# Substitutions in an antibody Fv against a Sporomusa CAP domain-containing protein

The target was a CAP domain-containing protein from Sporomusa: MNKDRADNGLTALKSNVQLTKLAEDYAQDMIKRGYFSHYNPEGLSPFQRMNNAGITYKTAGENLAINTSVAAAEKAFMNSSGHRANILNSTYTDVGVGVVRSPGGSVYVVQEFISK

The starting Fv, numbered sequentially along each chain, was: VH: DVQLQESGPSLVKPSQTLSLTCSVTGDSVSRYLRSWIRKFPGNRLEYMGYVNSRGGTGYNPSLKSRISITRDTSKNQYYLDLNSVTTEDTATYYCANSFLDYWGQGTLVTVSA VL: DIVLTQSPATLSVTPGNSVSLSCRASQSVDYNLHWYQQKSHESPRLLIKYVSDRVSGIPSRFRGRGRGTRFRLSINSVETEDFGMYFCQQSEERLFTFGGGTKLEIK

Structure prediction before any mutation:
């Protein structure tokens, strides 16, 4: 992630503990309740989930992937225009990354981005 | 387990408001996002909109000026109101959960003069 | 809107034979593609979520594959209970859309 930002002339994102926990919890919930979406079964968006967790921000974004490995997920993110736009968004300052392996062997990757 | 059941009139006249109720049993109506879907004659399915656990709504743009989805947590129900109906609104109406994994039985509503 | 185009519109098959139903999306839905069965006088029933994940209780003769814009539902050795309508649905965007359906009928 930060290598890709450096390659594009952008400052590195700071690892954020609150965003990492949010990302890990969301990856676990998607596995537990059997869904894959920016909206949980309650219908709450990433913004609403961040607000519920007490995270403050000016702007925010989220990337989601299921893949065979973290490396494959990161490659897929950079090959998708929408996901790549979040990774390369110059206004974001902080990121949290959740990586959870499902019982079936797939890796769920969640990236939470904010600007402060 | 969870059960969704539609109720309301089977016949509505053009220009009137179509009002349907979805009764939820085995779960709180506010626990999950709740949806309305309709199936036209000829088997075309259309997602109409939703109300989420916080009371927020989202509507199909083709229906935006005519549709309202609301809920009553004390009755454990949510509702569809579709204003200014025409014969093109004749369809079977379904309530469903957030990922459309559970559907009600459906109710046929005919719009006819 | 993401348009889903299903083909064929009608598929006639003798029980015991295998079939494949197609669903094409107007733009990538990644693997956010789901399959439903609807028999006469019944509500739609979710068969397969996220391209290939059979819902509990769905027979293994139902298999899904694809990613992006092209998807298929295969039914190996069709049984008499399998006749009815089949729909694909995308969840890539919150405004869910459905394919026009494929009718599976006895030959």
């Amino acid at each position: 992630m930060n290598k890709d930002r450096a390659d594009n002339g952008l400052t590195a994102l700071k690892s954020n503990v609150q965003l990492t926990k949010l990302a890990e919890d969301y990856a676990q919930d998607m596995i537990k309740r059997g869904y894959f979406s920016h909206y949980n079964p309650e219908g709450l968006s990433p913004f609403q989930r961040m607000n519920n967790a007490g995270i403050t921000y000016k702007t925010a974004g989220e990337n989601l992937a299921i893949n065979t490995s973290v490396a494959a997920a990161e490659k897929a993110f950079m090959n998708s225009s929408g996901h790549r736009a979040n990774i390369l968004n110059s206004t974001y300052t902080d990121v949290g990354v959740g990586v959870v392996r499902s019982p079936g062997g797939s890796v769920y990757v969640v990236q939470e981005f904010i600007s402060k | 387990d969870v059960q969704l059941q539609e109720s309301g009139p089977s016949l509505v006249k053009p220009s009137q408001t179509l009002s349907l109720t979805c009764s939820v049993t085995g779960d709180s109506v506010s626990r999950y996002l709740r949806s309305w879907i309709r199936k036209f004659p000829g088997n075309r399915l259309e997602y109409m909109g939703y109300v989420n656990s916080r009371g927020g709504t989202g509507y199909n743009p083709s229906l935006k000026s005519r549709i309202s989805i609301t809920r009553d947590t004390s009755k454990n129900q949510y509702y569809l109101d579709l204003n200014s109906v025409t014969t093109e609104d004749t369809a079977t109406y379904y309530c469903a959960n957030s990922f459309l994994d559970y559907w009600g039985q459906g109710t046929l509503v005919t719009v006819s003069a | 809107d993401i348009v889903l185009t299903q083909s064929p519109a009608t598929l006639s098959v003798t029980p015991g034979n295998s079939v494949s139903l197609s669903c094409r999306a107007s733009q990538s839905v990644d693997y956010n593609l789901h399959w439903y069965q609807q028999k006469s006088h019944e509500s739609p029933r979710l068969l397969i979520k996220y391209v290939s994940d059979r819902v509990s209780g769905i027979p293994s003769r139902f298999r899904g594959r694809g990613r992006g814009t092209r998807f298929r539902l295969s039914i190996n050795s069709v049984e008499t209970e399998d006749f009815g309508m089949y729909f694909c649905q995308q969840s890539e965007e919150r405004l869910f859309t459905f394919g026009g359906g494929t009718k599976l009928e006895i030959k």

All structures and binding effects were predicted from modelled interfaces, not measured.

## 1. Light Y31→F

Light Y31, in CDR-L1, rested against target F36 and hydrogen-bonded to the backbone of target I66. Phenylalanine gave a predicted gain, and this mutant became the parent sequence. The ring now lay against both residues, suggesting that nonpolar contact suited this patch better than a hydroxyl did.

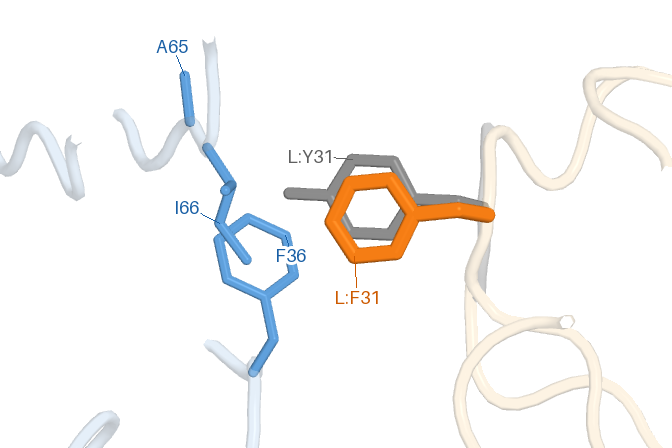
Light Y31→F beside target F36, A65 and I66, with the old side chain gray, the new one orange and the target blue. In every panel, a dashed line is a polar contact in that particular model; the text goes by what most predictions agree on, which may be fewer bonds.

## 2. Light F31→Y and R94→L

Light F31 touched target F36 and I66, while light R94, in CDR-L3, leaned on and hydrogen-bonded to target Y39. The mutant fell far behind in the prediction. Leucine kept contact without the bond, and tyrosine found no steady partner. Heavy N52 and light K49 also lost their bonds to the target backbone, so the damage apparently spread.

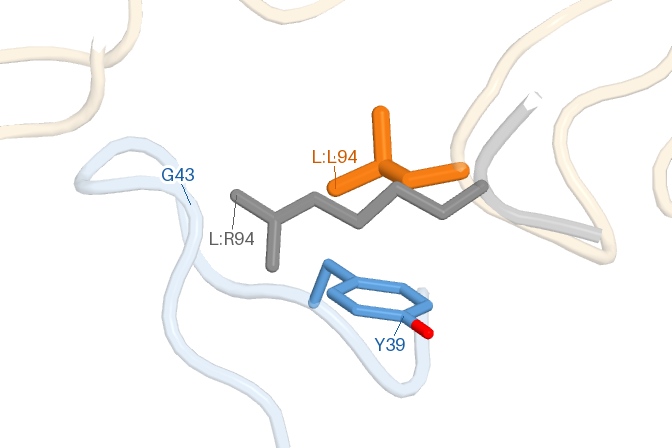
Light R94→L near target Y39 and G43, with the old binder laid onto the new pose.

## 3. Heavy R31→P and L33→F

In CDR-H1, heavy R31 grazed target E42, while heavy L33 touched target G43 and bonded backbone to backbone with target P41. The pair brought a large predicted loss. No reliable binding arrangement emerged; proline may have distorted the loop, or phenylalanine crowded it.

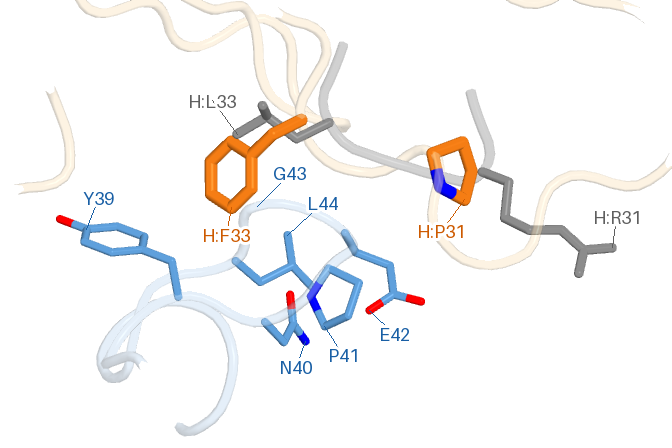
Heavy R31→P and L33→F, overlaid on the earlier pose beside target Y39 through L44.

## 4. Heavy R31→Y and S53→K

Heavy R31 only brushed target E42, but heavy S53, in CDR-H2, nestled against it and hydrogen-bonded to its backbone. This mutant was expected to reduce affinity sharply. Its placement was uncertain, though a long lysine might have fitted poorly in serine's place, even beside an acidic residue.

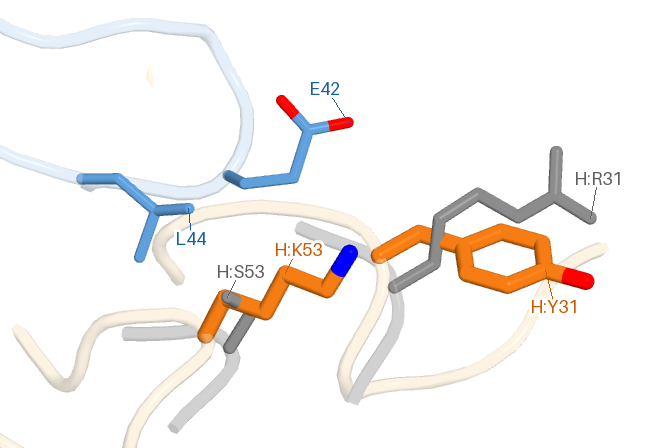
Heavy R31→Y and S53→K, overlaid on the earlier pose near target E42 and L44.

## 5. Heavy L33→E and F99→Y

Heavy L33 held target P41 and G43, and heavy F99, in CDR-H3, sat against target Y35, S37, N40 and P41. The mutant underperformed badly in silico. It could not be placed reliably, perhaps because both substitutions brought polar groups into closely fitted sites.

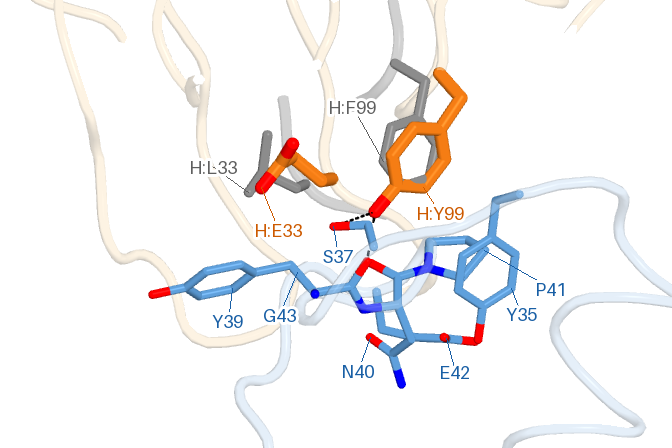
Heavy L33→E and F99→Y with target Y35, S37 and Y39 through G43.

## 6. Light F31→Y and N32→M

Light F31 covered target F36 and I66, and neighboring light N32 just reached target F36. Together, the substitutions were predicted to diminish binding greatly. Yet tyrosine recovered its original contacts, methionine settled against target F36, and heavy R54 picked up target L44. The reversion probably cost something, but these contacts did not explain so large a loss.

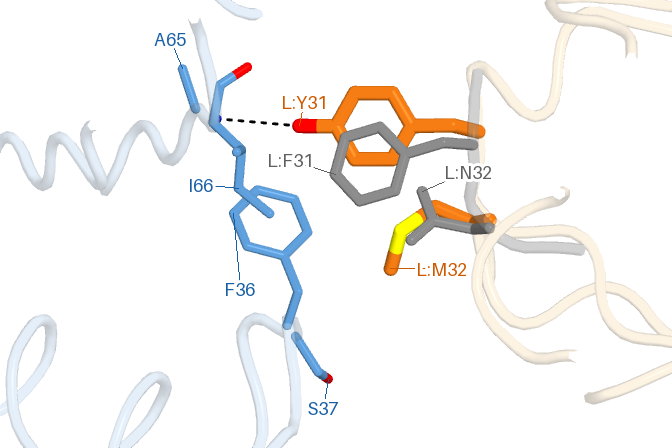
Light F31→Y and N32→M beside target F36, S37, A65 and I66.

## 7. Heavy Y32→R and L33→P

Heavy Y32 lay across target P41 and E42, next to heavy L33 and its backbone bond. The result was a steep predicted loss, with no dependable pose. Proline lacks the amide hydrogen needed for that bond to target P41, and arginine may have been repelled by nearby target R33.

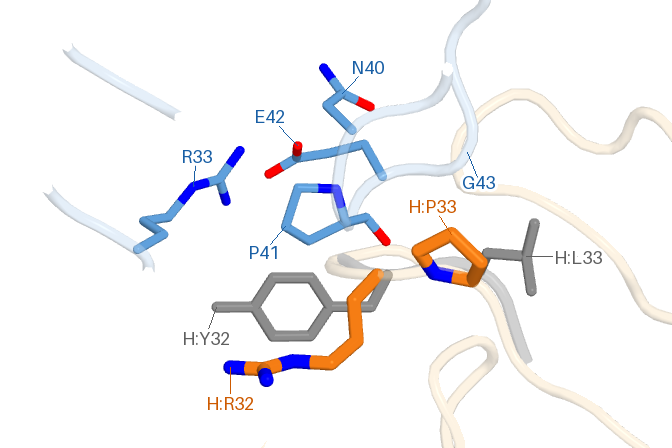
Heavy Y32→R and L33→P, overlaid on the earlier pose near target R33 and N40 through G43.

## 8. Heavy L33→N and S53→A

Heavy L33 and S53 bonded to the backbone of target P41 and E42, respectively. Their replacement came out far behind in the prediction, and the complex remained unresolved. Losing leucine's nonpolar bulk or serine's hydroxyl could have loosened the hold on this loop.

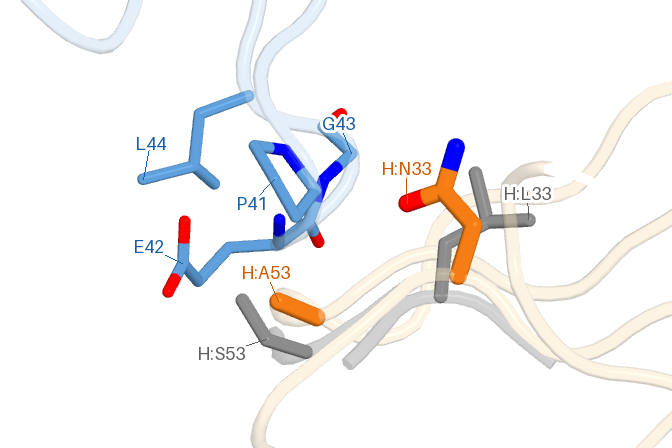
Heavy L33→N and S53→A, overlaid on the earlier pose beside target P41 through L44.

## 9. Heavy R54→S and S98→Q

Heavy R54, in CDR-H2, hydrogen-bonded to target N52 in a helix; heavy S98, in CDR-H3, touched target P41 and bonded to its backbone. Affinity was expected to drop substantially. Glutamine bonded to the backbone of target Y39, N40 and G43, but serine merely skimmed target L44. The new bonds seemingly could not offset losing the helix or accommodating a longer side chain.

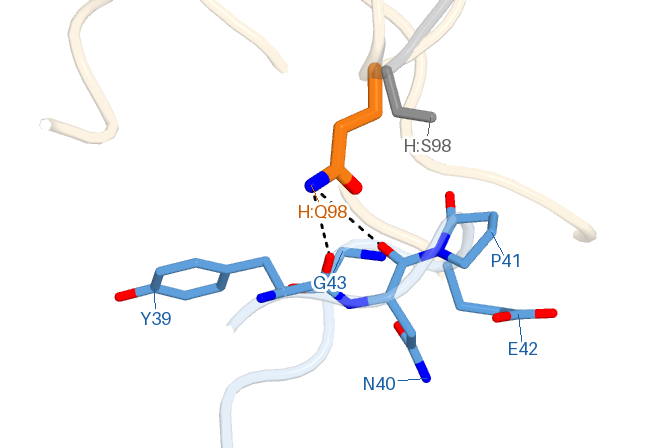
Heavy S98→Q beside target Y39 through G43.

## 10. Heavy Y32→L and R54→Q

Heavy Y32 contacted target P41 and E42, and heavy R54 reached target N52. This mutant outperformed the parent sequence in silico and replaced it. Leucine kept only target P41, while glutamine lay against target L44 and hydrogen-bonded to target Q48 and N52. Its amide, both donor and acceptor, plausibly suited those helix amides, although leucine may have contributed too.

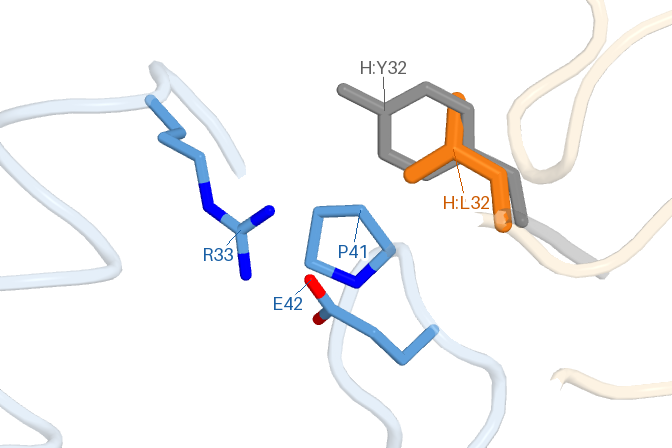
Heavy Y32→L near target R33, P41 and E42.

## 11. Heavy L33→G and light Y50→N

Heavy L33 gripped target P41 and G43. Light Y50, in CDR-L2, lay against target Y35 and F36 and bonded to the latter's backbone. Binding was predicted to diminish severely. No trustworthy arrangement was found, possibly because both chains had given up surface that supported the target loop.

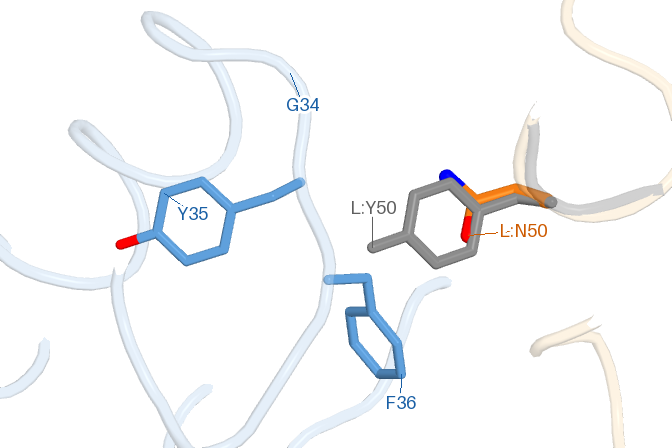
Light Y50→N, overlaid on the earlier pose beside target G34, Y35 and F36.

## 12. Heavy S53→N

Heavy S53 bonded to the backbone of target E42 through both its own backbone and its side chain. Asparagine alone produced a predicted loss. It kept the contact and the backbone pairing but lost the side-chain bond, suggesting that the short hydroxyl had the better reach.

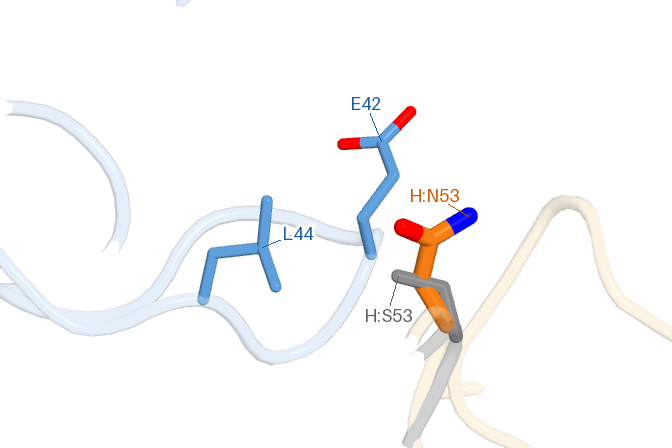
Heavy S53→N near target E42 and L44.

## 13. Heavy L32→F

Heavy L32 rested on target P41. With phenylalanine there, the mutant came out behind in the prediction. The ring added contact with target E42, and heavy R31 no longer sat near the like-charged target R33. Neither change explained the loss; leucine's shape may simply have fitted better.

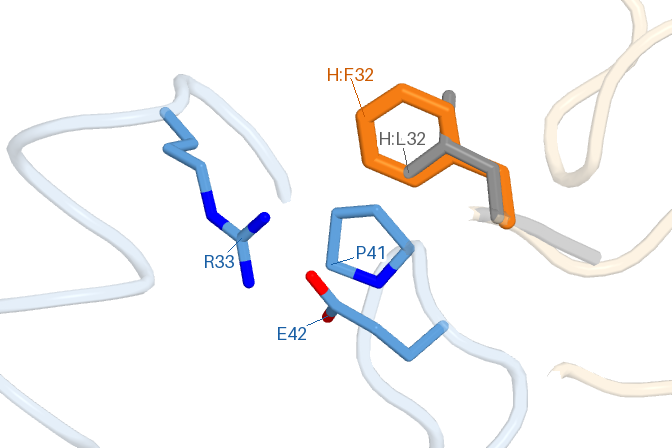
Heavy L32→F beside target R33, P41 and E42.

## 14. Heavy S98→P and light D53→Q

Heavy S98 touched target P41 and bonded to its backbone, whereas light D53, in CDR-L2, had no stable partner. The pair was predicted to boost binding and entered the parent sequence. Proline kept the contact without the bond, and glutamine still made no steady contact. A stiffer CDR-H3 or the removed negative charge might have helped, but neither was tested alone.

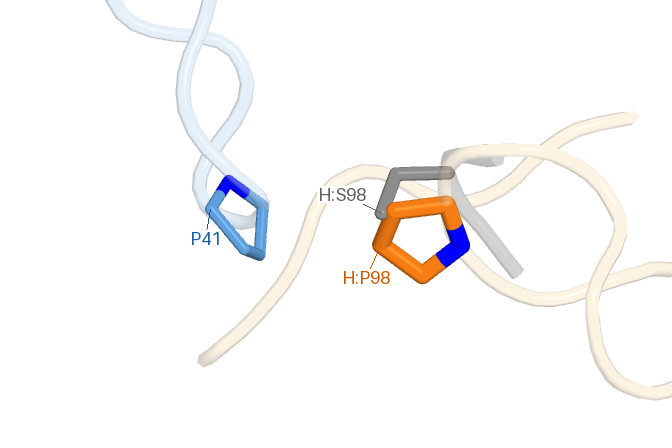
Heavy S98→P next to target P41.

## 15. Heavy R31→Y and L33→Y

Heavy R31 sat close to the like-charged target R33, and heavy L33 still held target P41 and G43. The mutant suffered a large predicted loss and was set aside. The binder shifted, neither tyrosine made lasting contact, heavy Q54 lost target N52, and light F31 lost target I66. Dislodging the CDR-H1 anchor probably outweighed any relief of repulsion.

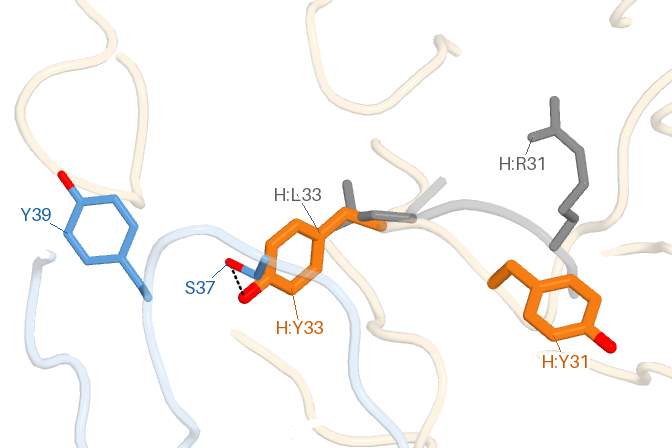
Heavy R31→Y and L33→Y near target S37 and Y39, with the old binder laid onto the new pose.

## What the predictions favored

Mutant 14 was the best overall, far ahead of the start in the prediction and with a confidently modelled interface. It carried heavy Y32→L, R54→Q and S98→P, plus light Y31→F and D53→Q.

Its sequence was: VH: DVQLQESGPSLVKPSQTLSLTCSVTGDSVSRLLRSWIRKFPGNRLEYMGYVNSQGGTGYNPSLKSRISITRDTSKNQYYLDLNSVTTEDTATYYCANPFLDYWGQGTLVTVSA VL: DIVLTQSPATLSVTPGNSVSLSCRASQSVDFNLHWYQQKSHESPRLLIKYVSQRVSGIPSRFRGRGRGTRFRLSINSVETEDFGMYFCQQSEERLFTFGGGTKLEIK

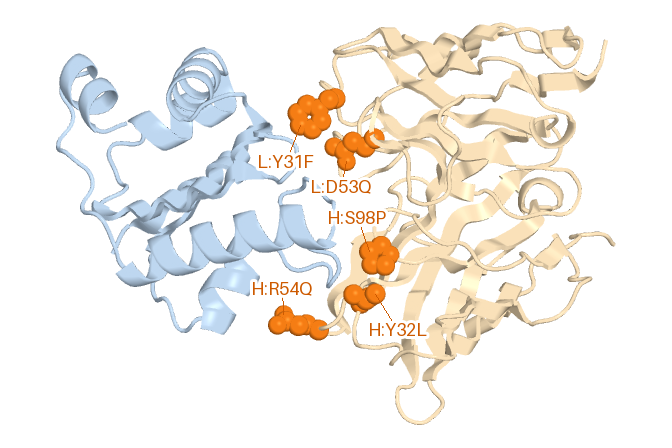
The final complex, with the target pale blue, the binder pale orange and side chains differing from the start as orange spheres.

The predictions favored a close fit along the target loop from G34 to L44. Around target P41, that meant nonpolar heavy L32, L33, P98 and F99. Heavy S53 and N52 supplied short polar side chains for the backbone of target E42 and G43, while heavy Q54 offered an amide to the helix. On the light chain, aromatic F31 and Y50 met target F36, with K49 and R94 bonding to target G34 and Y39.

The predictions argued against phenylalanine at heavy 32, asparagine at heavy 53 and tyrosine at light 31. Replacing heavy L33 also looked risky: every such mutant fell far behind, although each carried a second substitution. Extra contacts alone did not guarantee a predicted gain.